The target was a PepSY domain-containing protein from Cyanophyceae.

Target sequence: MDLIRQFSYFLVGIVLMEMTFTAAIARGNDRDVTPQEQQRIVQTLNAMGCRSFDDAEYDIDKRRFEIDDAVCADGREYEIYLNSDYQVIKKEPED

Starting nanobody, numbered sequentially along the chain: QVQLQESGGGLVQAGGSLRLSCAASGNIDIDDSFGWYRQAPGKEREFVAAIFSRGITAYADSVKGRFTISRDNAKNTVYLQMNSLKPEDTAVYYCASDDWKYWGQGTQVTVSS

Predicted starting complex, target first:
Amino acid sequence: MDLIRQFSYFLVGIVLMEMTFTAAIARGNDRDVTPQEQQRIVQTLNAMGCRSFDDAEYDIDKRRFEIDDAVCADGREYEIYLNSDYQVIKKEPED
Amino acid sequence: QVQLQESGGGLVQAGGSLRLSCAASGNIDIDDSFGWYRQAPGKEREFVAAIFSRGITAYADSVKGRFTISRDNAKNTVYLQMNSLKPEDTAVYYCASDDWKYWGQGTQVTVSS
């Protein structure tokens, strides 16, 4: 197997792997967030002192992200809501 | 319908303080959330602080410990107390409410070195 053919297969493989679609799967009113949306949510939460969360979904009817069990700087868990522009619009204690 | 009007901006030296006000009028719900955002020239609007139901607050890491958001429900007014100001705090500051459906016109804050 020559180096050029090996390199071509590797490049084609990389392109195909990079084209994997991250489609959101809708379930009723909510859909899963995409990996790109997840990254933006993590950035937003980190900027406001929240380090981790359990789950994130997008509420289609309300056009907002819902983040469950976000752990923030006071060590408490919160339900956090972001609008479609990733702006924090609601923060509620988890109980 | 909610209308928001910011005031209290101006020119201040680094290390100084300013207090911004956001007067809300119209159909205000006592449980409405209020937020402060800022935008410097050529930058995206960024989160500064918010006060949510039952007085729960959130702050950007860059302002935590220096800025304090508070509200006076009797006056339908939200405040942003800004202490230890830095040139990096220079921006137009916007008030927002009702899941950020309503925005004020903004007030300029300029911090000189």

All structures and binding outcomes were computed, and none was measured experimentally.

## Variant 1: S33P and I56L

When S33P and I56L were made, predicted binding was poorer than for the starting design, which remained the incumbent. In the binder, CDR1 Ser33 had only grazed target Ile89, while CDR2 Ile56 had rested against target Lys91 and Pro93. The variant could not be placed reliably on the target. Proline may have constrained CDR1, or leucine may have fitted less well, but the two effects were not separated.

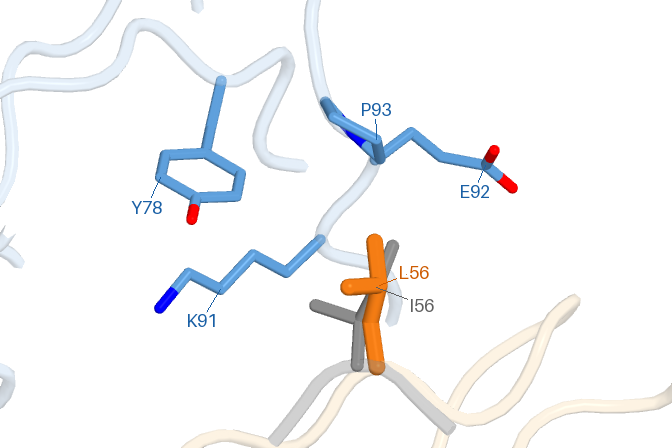
I56L beside target Tyr78, Lys91, Glu92 and Pro93, with the old side chain in gray, the new one in orange and target residues in blue. These views use one predicted model apiece and draw its polar contacts as dashes; a bond that most other predictions lack is treated as absent in the text.

## Variant 2: A58L and D99R

With A58L and D99R in place, the binder was predicted to underperform the incumbent. CDR2 Ala58 had made marginal contact with target Met48 and Lys91, and CDR3 Asp99 had lain against target Ile89. No dependable binding mode emerged. Leucine may have crowded the interface, or arginine may have been repelled by nearby target Arg64 and Lys90.

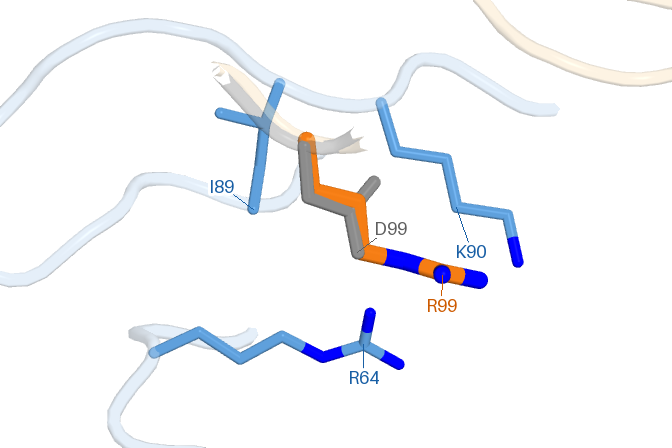
D99R overlaid on the earlier design's pose, with target Arg64, Ile89 and Lys90.

## Variant 3: F52V

Swapping in F52V gave a weaker predicted binder than the incumbent. CDR2 Phe52 had stretched across target Val88 and the strand residues Ile89, Lys90 and Lys91, whereas the valine variant had no convincing docked position. Lysines offer hydrocarbon stems as well as charged tips, and valine was probably too short to cover this surface as the ring had.

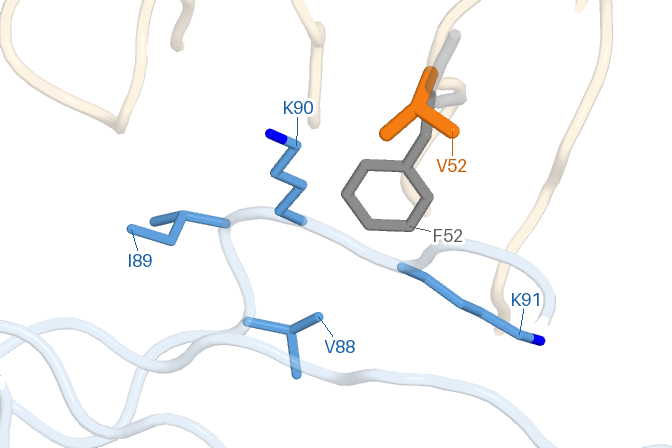
F52V superimposed on the earlier design's pose, with target Val88, Ile89, Lys90 and Lys91.

## Variant 4: G55D and D99E

G55D and D99E were evaluated together, and the result was modelled as a far tighter binder than the incumbent. CDR2 position 55 had no persistent target contact before or after, and binder Glu99 leaned on target Ile89 as aspartate had, so the contacts did not explain the gain. Added negative charge and a longer acidic side chain may have suited a site containing target Arg64, Lys90 and Lys91. Both mutations were carried forward.

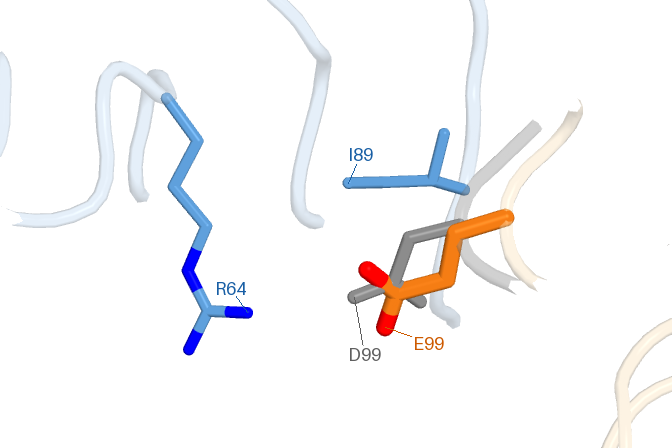
D99E with target Arg64 and Ile89.

## Variant 5: A58I and W100H

Incorporating A58I and W100H sharply reduced predicted affinity relative to the new incumbent. CDR3 Trp100 had covered target Gln87, Val88 and Ile89 and hydrogen-bonded to the Val88 backbone, while binder Ala58 had brushed target Met48 and Lys91. The variant's placement was uncertain. Extra bulk at 58, a poor fit of histidine at 100, or both could have been responsible.

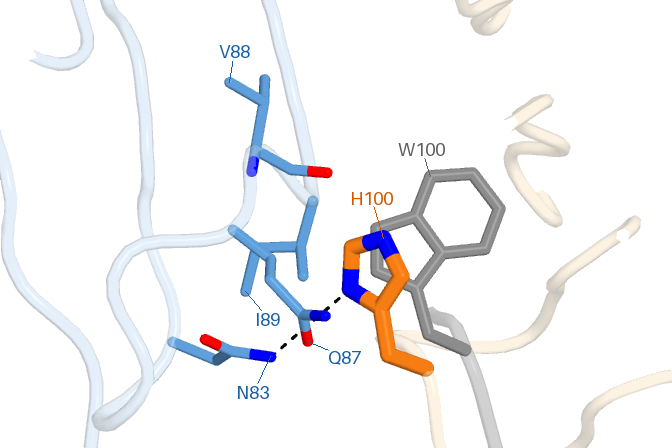
W100H with target Asn83, Gln87, Val88 and Ile89.

## Variant 6: F52D

F52D was predicted to impair binding severely. The mutation removed the binder ring that had spanned target Val88 through Lys91, and no credible complex was obtained. Aspartate is short and costly to strip of water, and any attraction to the target lysines apparently could not make up for the lost packing.

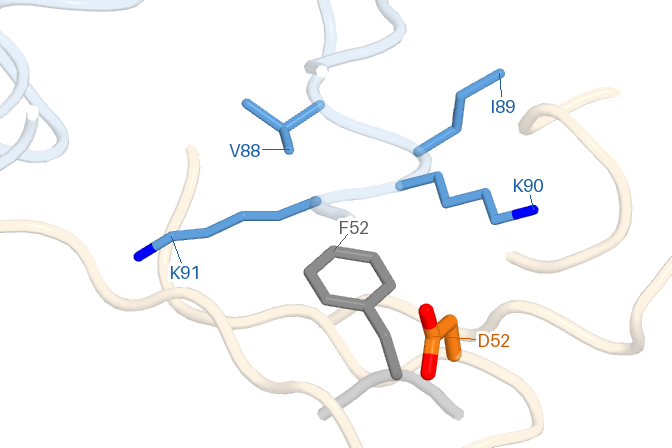
F52D with target Val88, Ile89, Lys90 and Lys91.

## Variant 7: F52L

When F52L was made, computed binding was far poorer than the incumbent's. Leucine kept binder position 52 hydrophobic, yet the fit against target Val88 through Lys91 gave way to an unresolved arrangement. This suggested that the site needed the flat shape or reach of phenylalanine in addition to its nonpolar character.

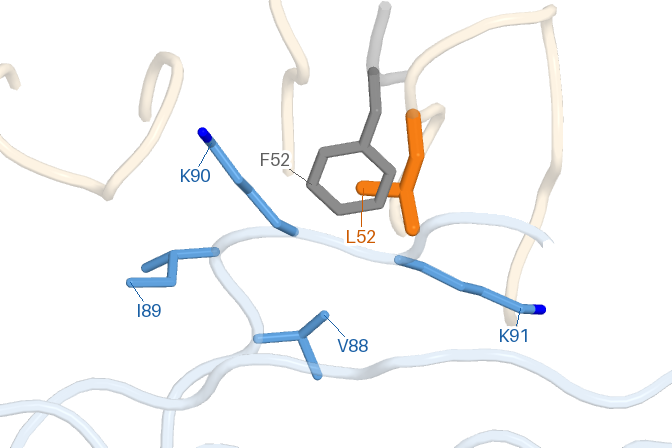
F52L with target Val88, Ile89, Lys90 and Lys91.

## Variant 8: F52L and I56V

With F52L and I56V in place, the binder fell far short of the incumbent in predicted binding. The pair removed the ring facing target Val88 through Lys91 and shortened the side chain facing target Lys91 and Pro93, leaving no trustworthy pose. F52L alone had already caused a large loss, so little could be concluded about I56V except that it offered no rescue.

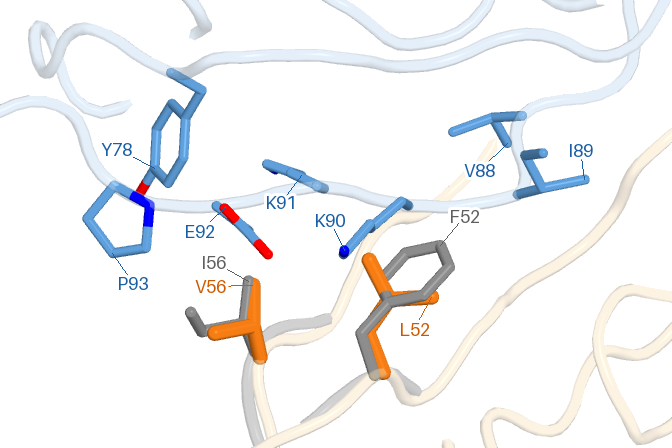
F52L and I56V overlaid on the earlier design's pose, with target Tyr78 and Val88 through Pro93.

## Variant 9: E99M

Swapping in E99M produced a much weaker predicted binder. Binder Glu99 had sat against target Ile89, a plausible partner for methionine, but the variant found no well-defined position. The carboxylate therefore seemed to matter, perhaps through attraction to nearby target Arg64 or Lys90, although no salt bridge had been identified.

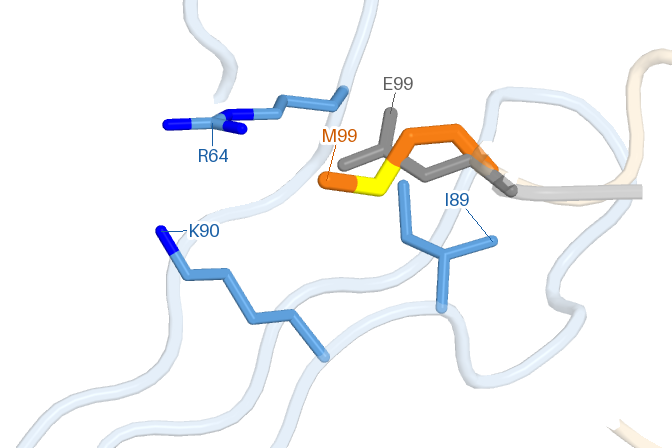
E99M with target Arg64, Ile89 and Lys90.

## Variant 10: W100N

W100N was evaluated alone, and the resulting design was expected to bind more tightly than the incumbent. Binder Trp100 had contacted target Gln87, Val88 and Ile89 and bonded to the Val88 backbone. Asn100 exchanged all of this for a hydrogen bond to Gln87, in a target loop. A compact amide may have matched that polar residue better than a bulky ring did, despite covering less surface. W100N was carried forward.

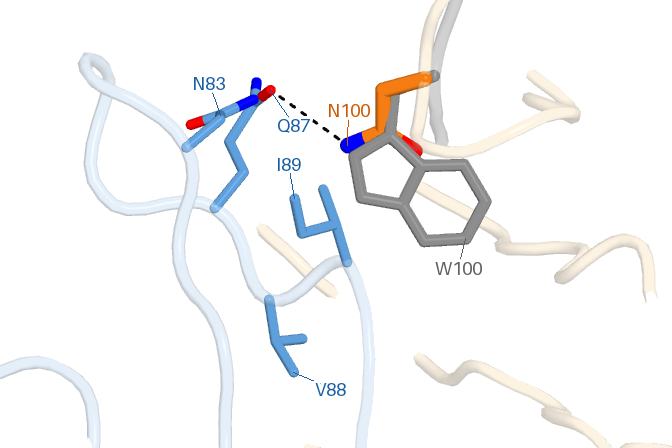
W100N with target Asn83, Gln87, Val88 and Ile89.

## Variant 11: Y59D

Incorporating Y59D left predicted affinity about the same. Both tyrosine and aspartate at this CDR2 position only skimmed the target's helical residues Ala47 and Met48. Such a peripheral location probably explained the tolerance for a different size and charge. The incumbent was retained.

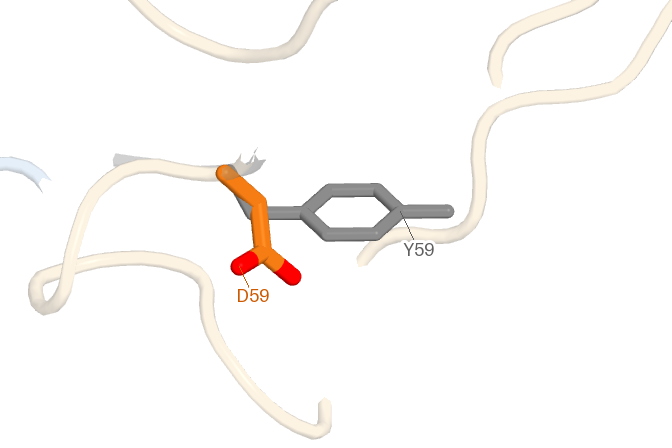
Y59D, with no target residue close enough to be drawn.

## Variant 12: D32T and Y59F

D32T and Y59F together were predicted to improve binding. CDR1 position 32 had no sustained target contact in either form, and binder Phe59 stayed at the fringe of target Ala47 and Met48, as tyrosine had. The contacts did not account for the improvement, and neither the lost charge nor the lost hydroxyl could be credited alone. Both mutations entered the incumbent.

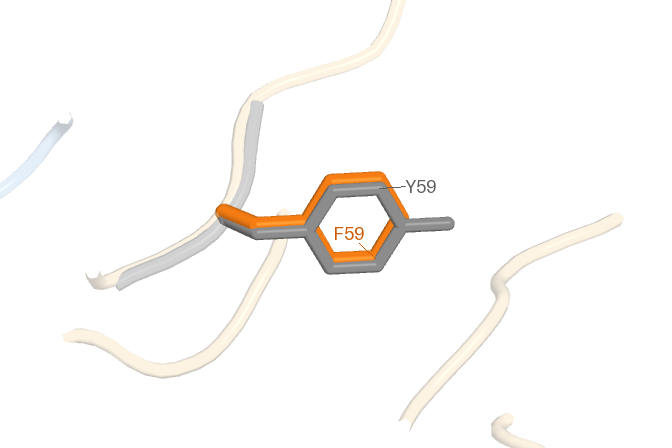
Y59F, with no target residue near enough to appear.

## Variant 13: F52E and R54M

When F52E and R54M were made, expected binding was far poorer than the incumbent's. In CDR2, Phe52 had covered target Val88 through Lys91 and Arg54 had rested on target Pro93. The variant could not be docked with confidence. Given the single mutations at 52, loss of the ring was probably sufficient, and the effect of R54M remained unknown.

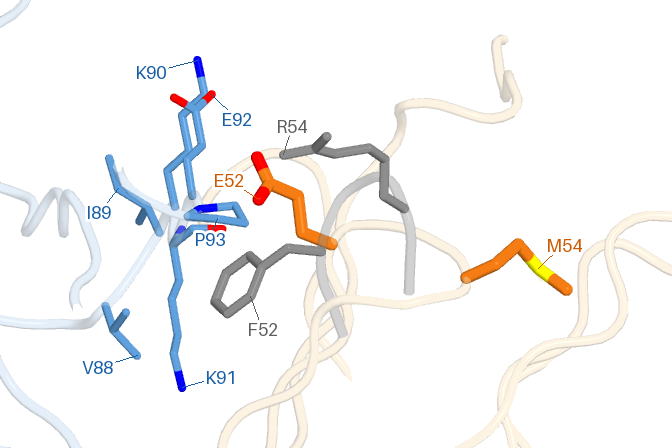
F52E and R54M superimposed on the earlier design's pose, with target Val88 through Pro93.

## Variant 14: F52W and I56E

With F52W and I56E in place, the binder was predicted to underperform the incumbent by a wide margin. No reliable interface replaced the contacts of binder Phe52 and Ile56 along target Val88 through Lys91 and Pro93. Tryptophan may have been too large, or glutamate too polar to pack against proline and a lysine stem. The pairing left open whether tryptophan alone would have been tolerated.

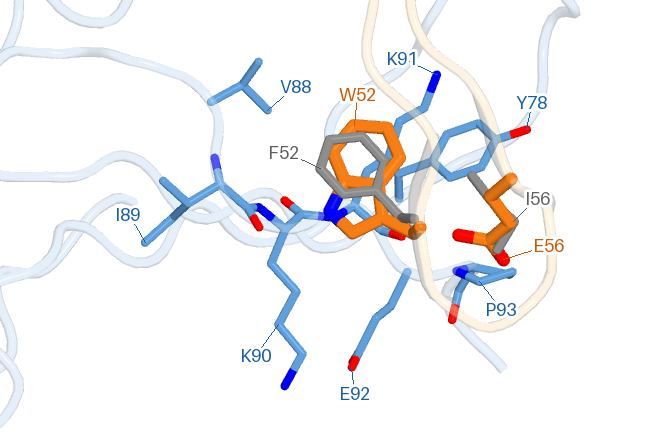
F52W and I56E overlaid on the earlier design's pose, with target Tyr78 and Val88 through Pro93.

## Variant 15: N100V

Swapping in N100V weakened predicted binding relative to the incumbent. Binder Val100 still touched target Gln87, but its side chain could not form asparagine's hydrogen bond. In the binder framework, Tyr37 also lost its packing against target Gln87, as did Asp61 against target Ala47. The polar bond may thus have helped to seat the wider interface.

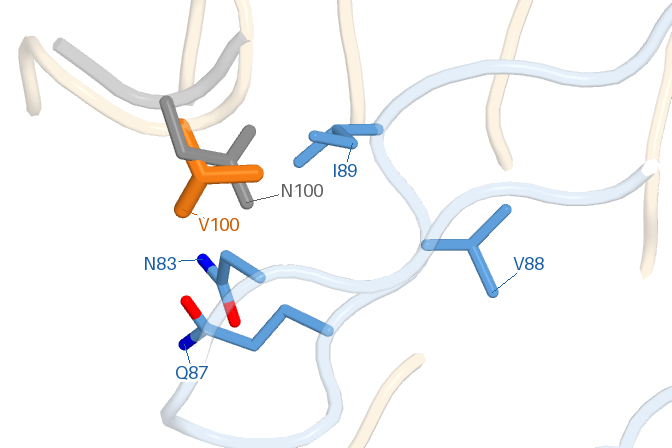
N100V with target Asn83, Gln87, Val88 and Ile89.

## Variant 16: I56V and T57R

I56V and T57R were evaluated together, and the variant was modelled to bind about as tightly as the incumbent. Binder Val56 preserved the packing against target Lys91 and Pro93, and CDR2 Arg57 kept the backbone hydrogen bond that threonine had made to Lys91. Valine shares isoleucine's branching near the backbone, and a main-chain bond depends little on the side chain, which could explain the tolerance. Neither mutation was kept.

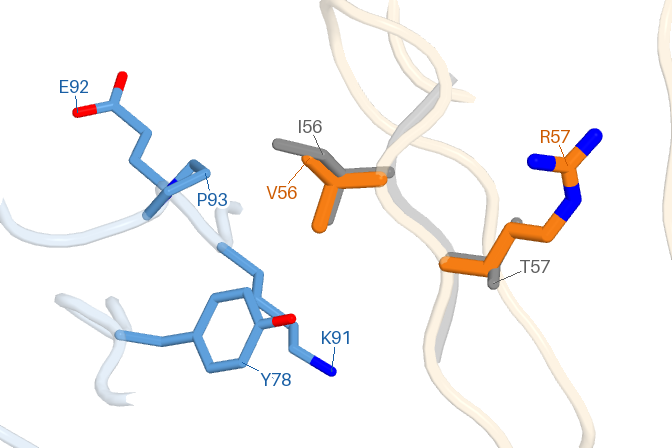
I56V and T57R with target Tyr78, Lys91, Glu92 and Pro93.

## Variant 17: N100S

Incorporating N100S greatly reduced computed affinity. Binder Ser100 scarcely reached target Gln87, and the hydrogen bond disappeared. Binder Asp61 also lost its packing against target Ala47 and its hydrogen bonds to the backbones of target Ala47 and Gly49. Elsewhere, binder Ser33 gained a hydrogen bond to the target Ile89 backbone, and binder Phe47 and Lys64 met target Met48 and Ala73, respectively. The shorter side chain apparently let the binder shift into a less favorable arrangement, and the incumbent stood.

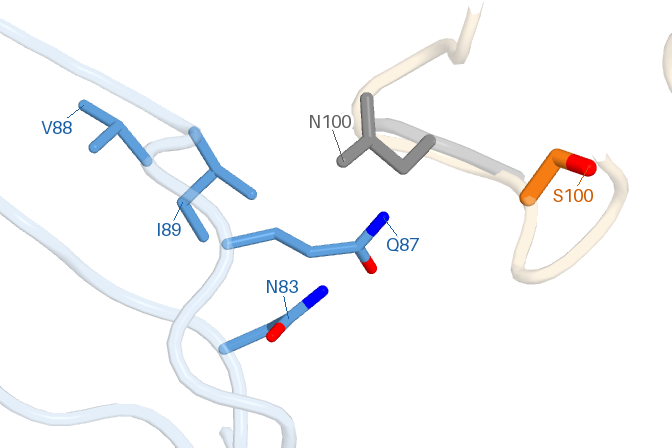
N100S with target Asn83, Gln87, Val88 and Ile89.

## Final design and target preferences

The best design was variant 12, which carried D32T, G55D, Y59F, D99E and W100N. It was predicted to bind far better than the starting nanobody, with moderate confidence in the modelled interface.

Final sequence: QVQLQESGGGLVQAGGSLRLSCAASGNIDIDTSFGWYRQAPGKEREFVAAIFSRDITAFADSVKGRFTISRDNAKNTVYLQMNSLKPEDTAVYYCASDENKYWGQGTQVTVSS

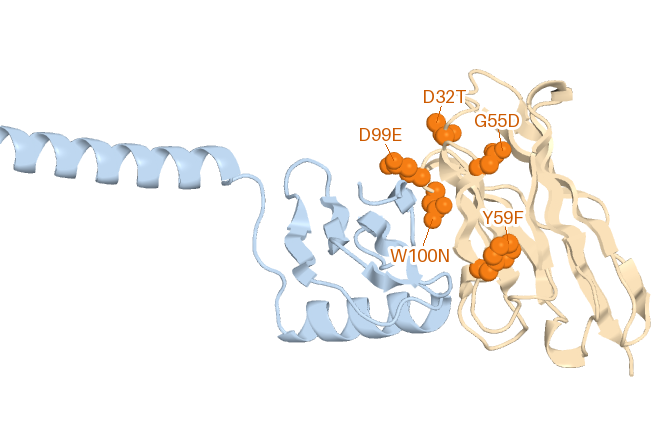
The final complex, with the target in pale blue, the binder in pale orange and side chains that differ from the start as orange spheres.

The predictions favored a binder that covered target Val88 through Pro93 largely with CDR2. Phenylalanine at binder position 52 was the clearest preference, since valine, leucine and aspartate each lowered predicted binding on their own. A branched nonpolar side chain suited position 56, either isoleucine or, alongside T57R, valine. Binder Arg54 added contact with target Pro93, and position 57 bonded to target Lys91 through the backbone.

In CDR3, the predictions favored glutamate at 99 against target Ile89 and asparagine at 100 for a hydrogen bond to target Gln87. The binder framework also took part, with Tyr37 against target Gln87, Phe47 against target Val88, and Asp61 bonded to the backbones of target Ala47 and Gly49, although these positions were never varied. Binder Thr32, Asp55 and Phe59 arrived in favorable pairs but made little or no contact, so their individual value was unresolved.

The changes to avoid, according to the predictions, were replacing binder Phe52, putting methionine at 99, and putting valine or serine at 100. Proline at 33, leucine or glutamate at 56, larger aliphatic residues at 58, arginine at 99 and histidine at 100 were also suspect, but were tested only in pairs.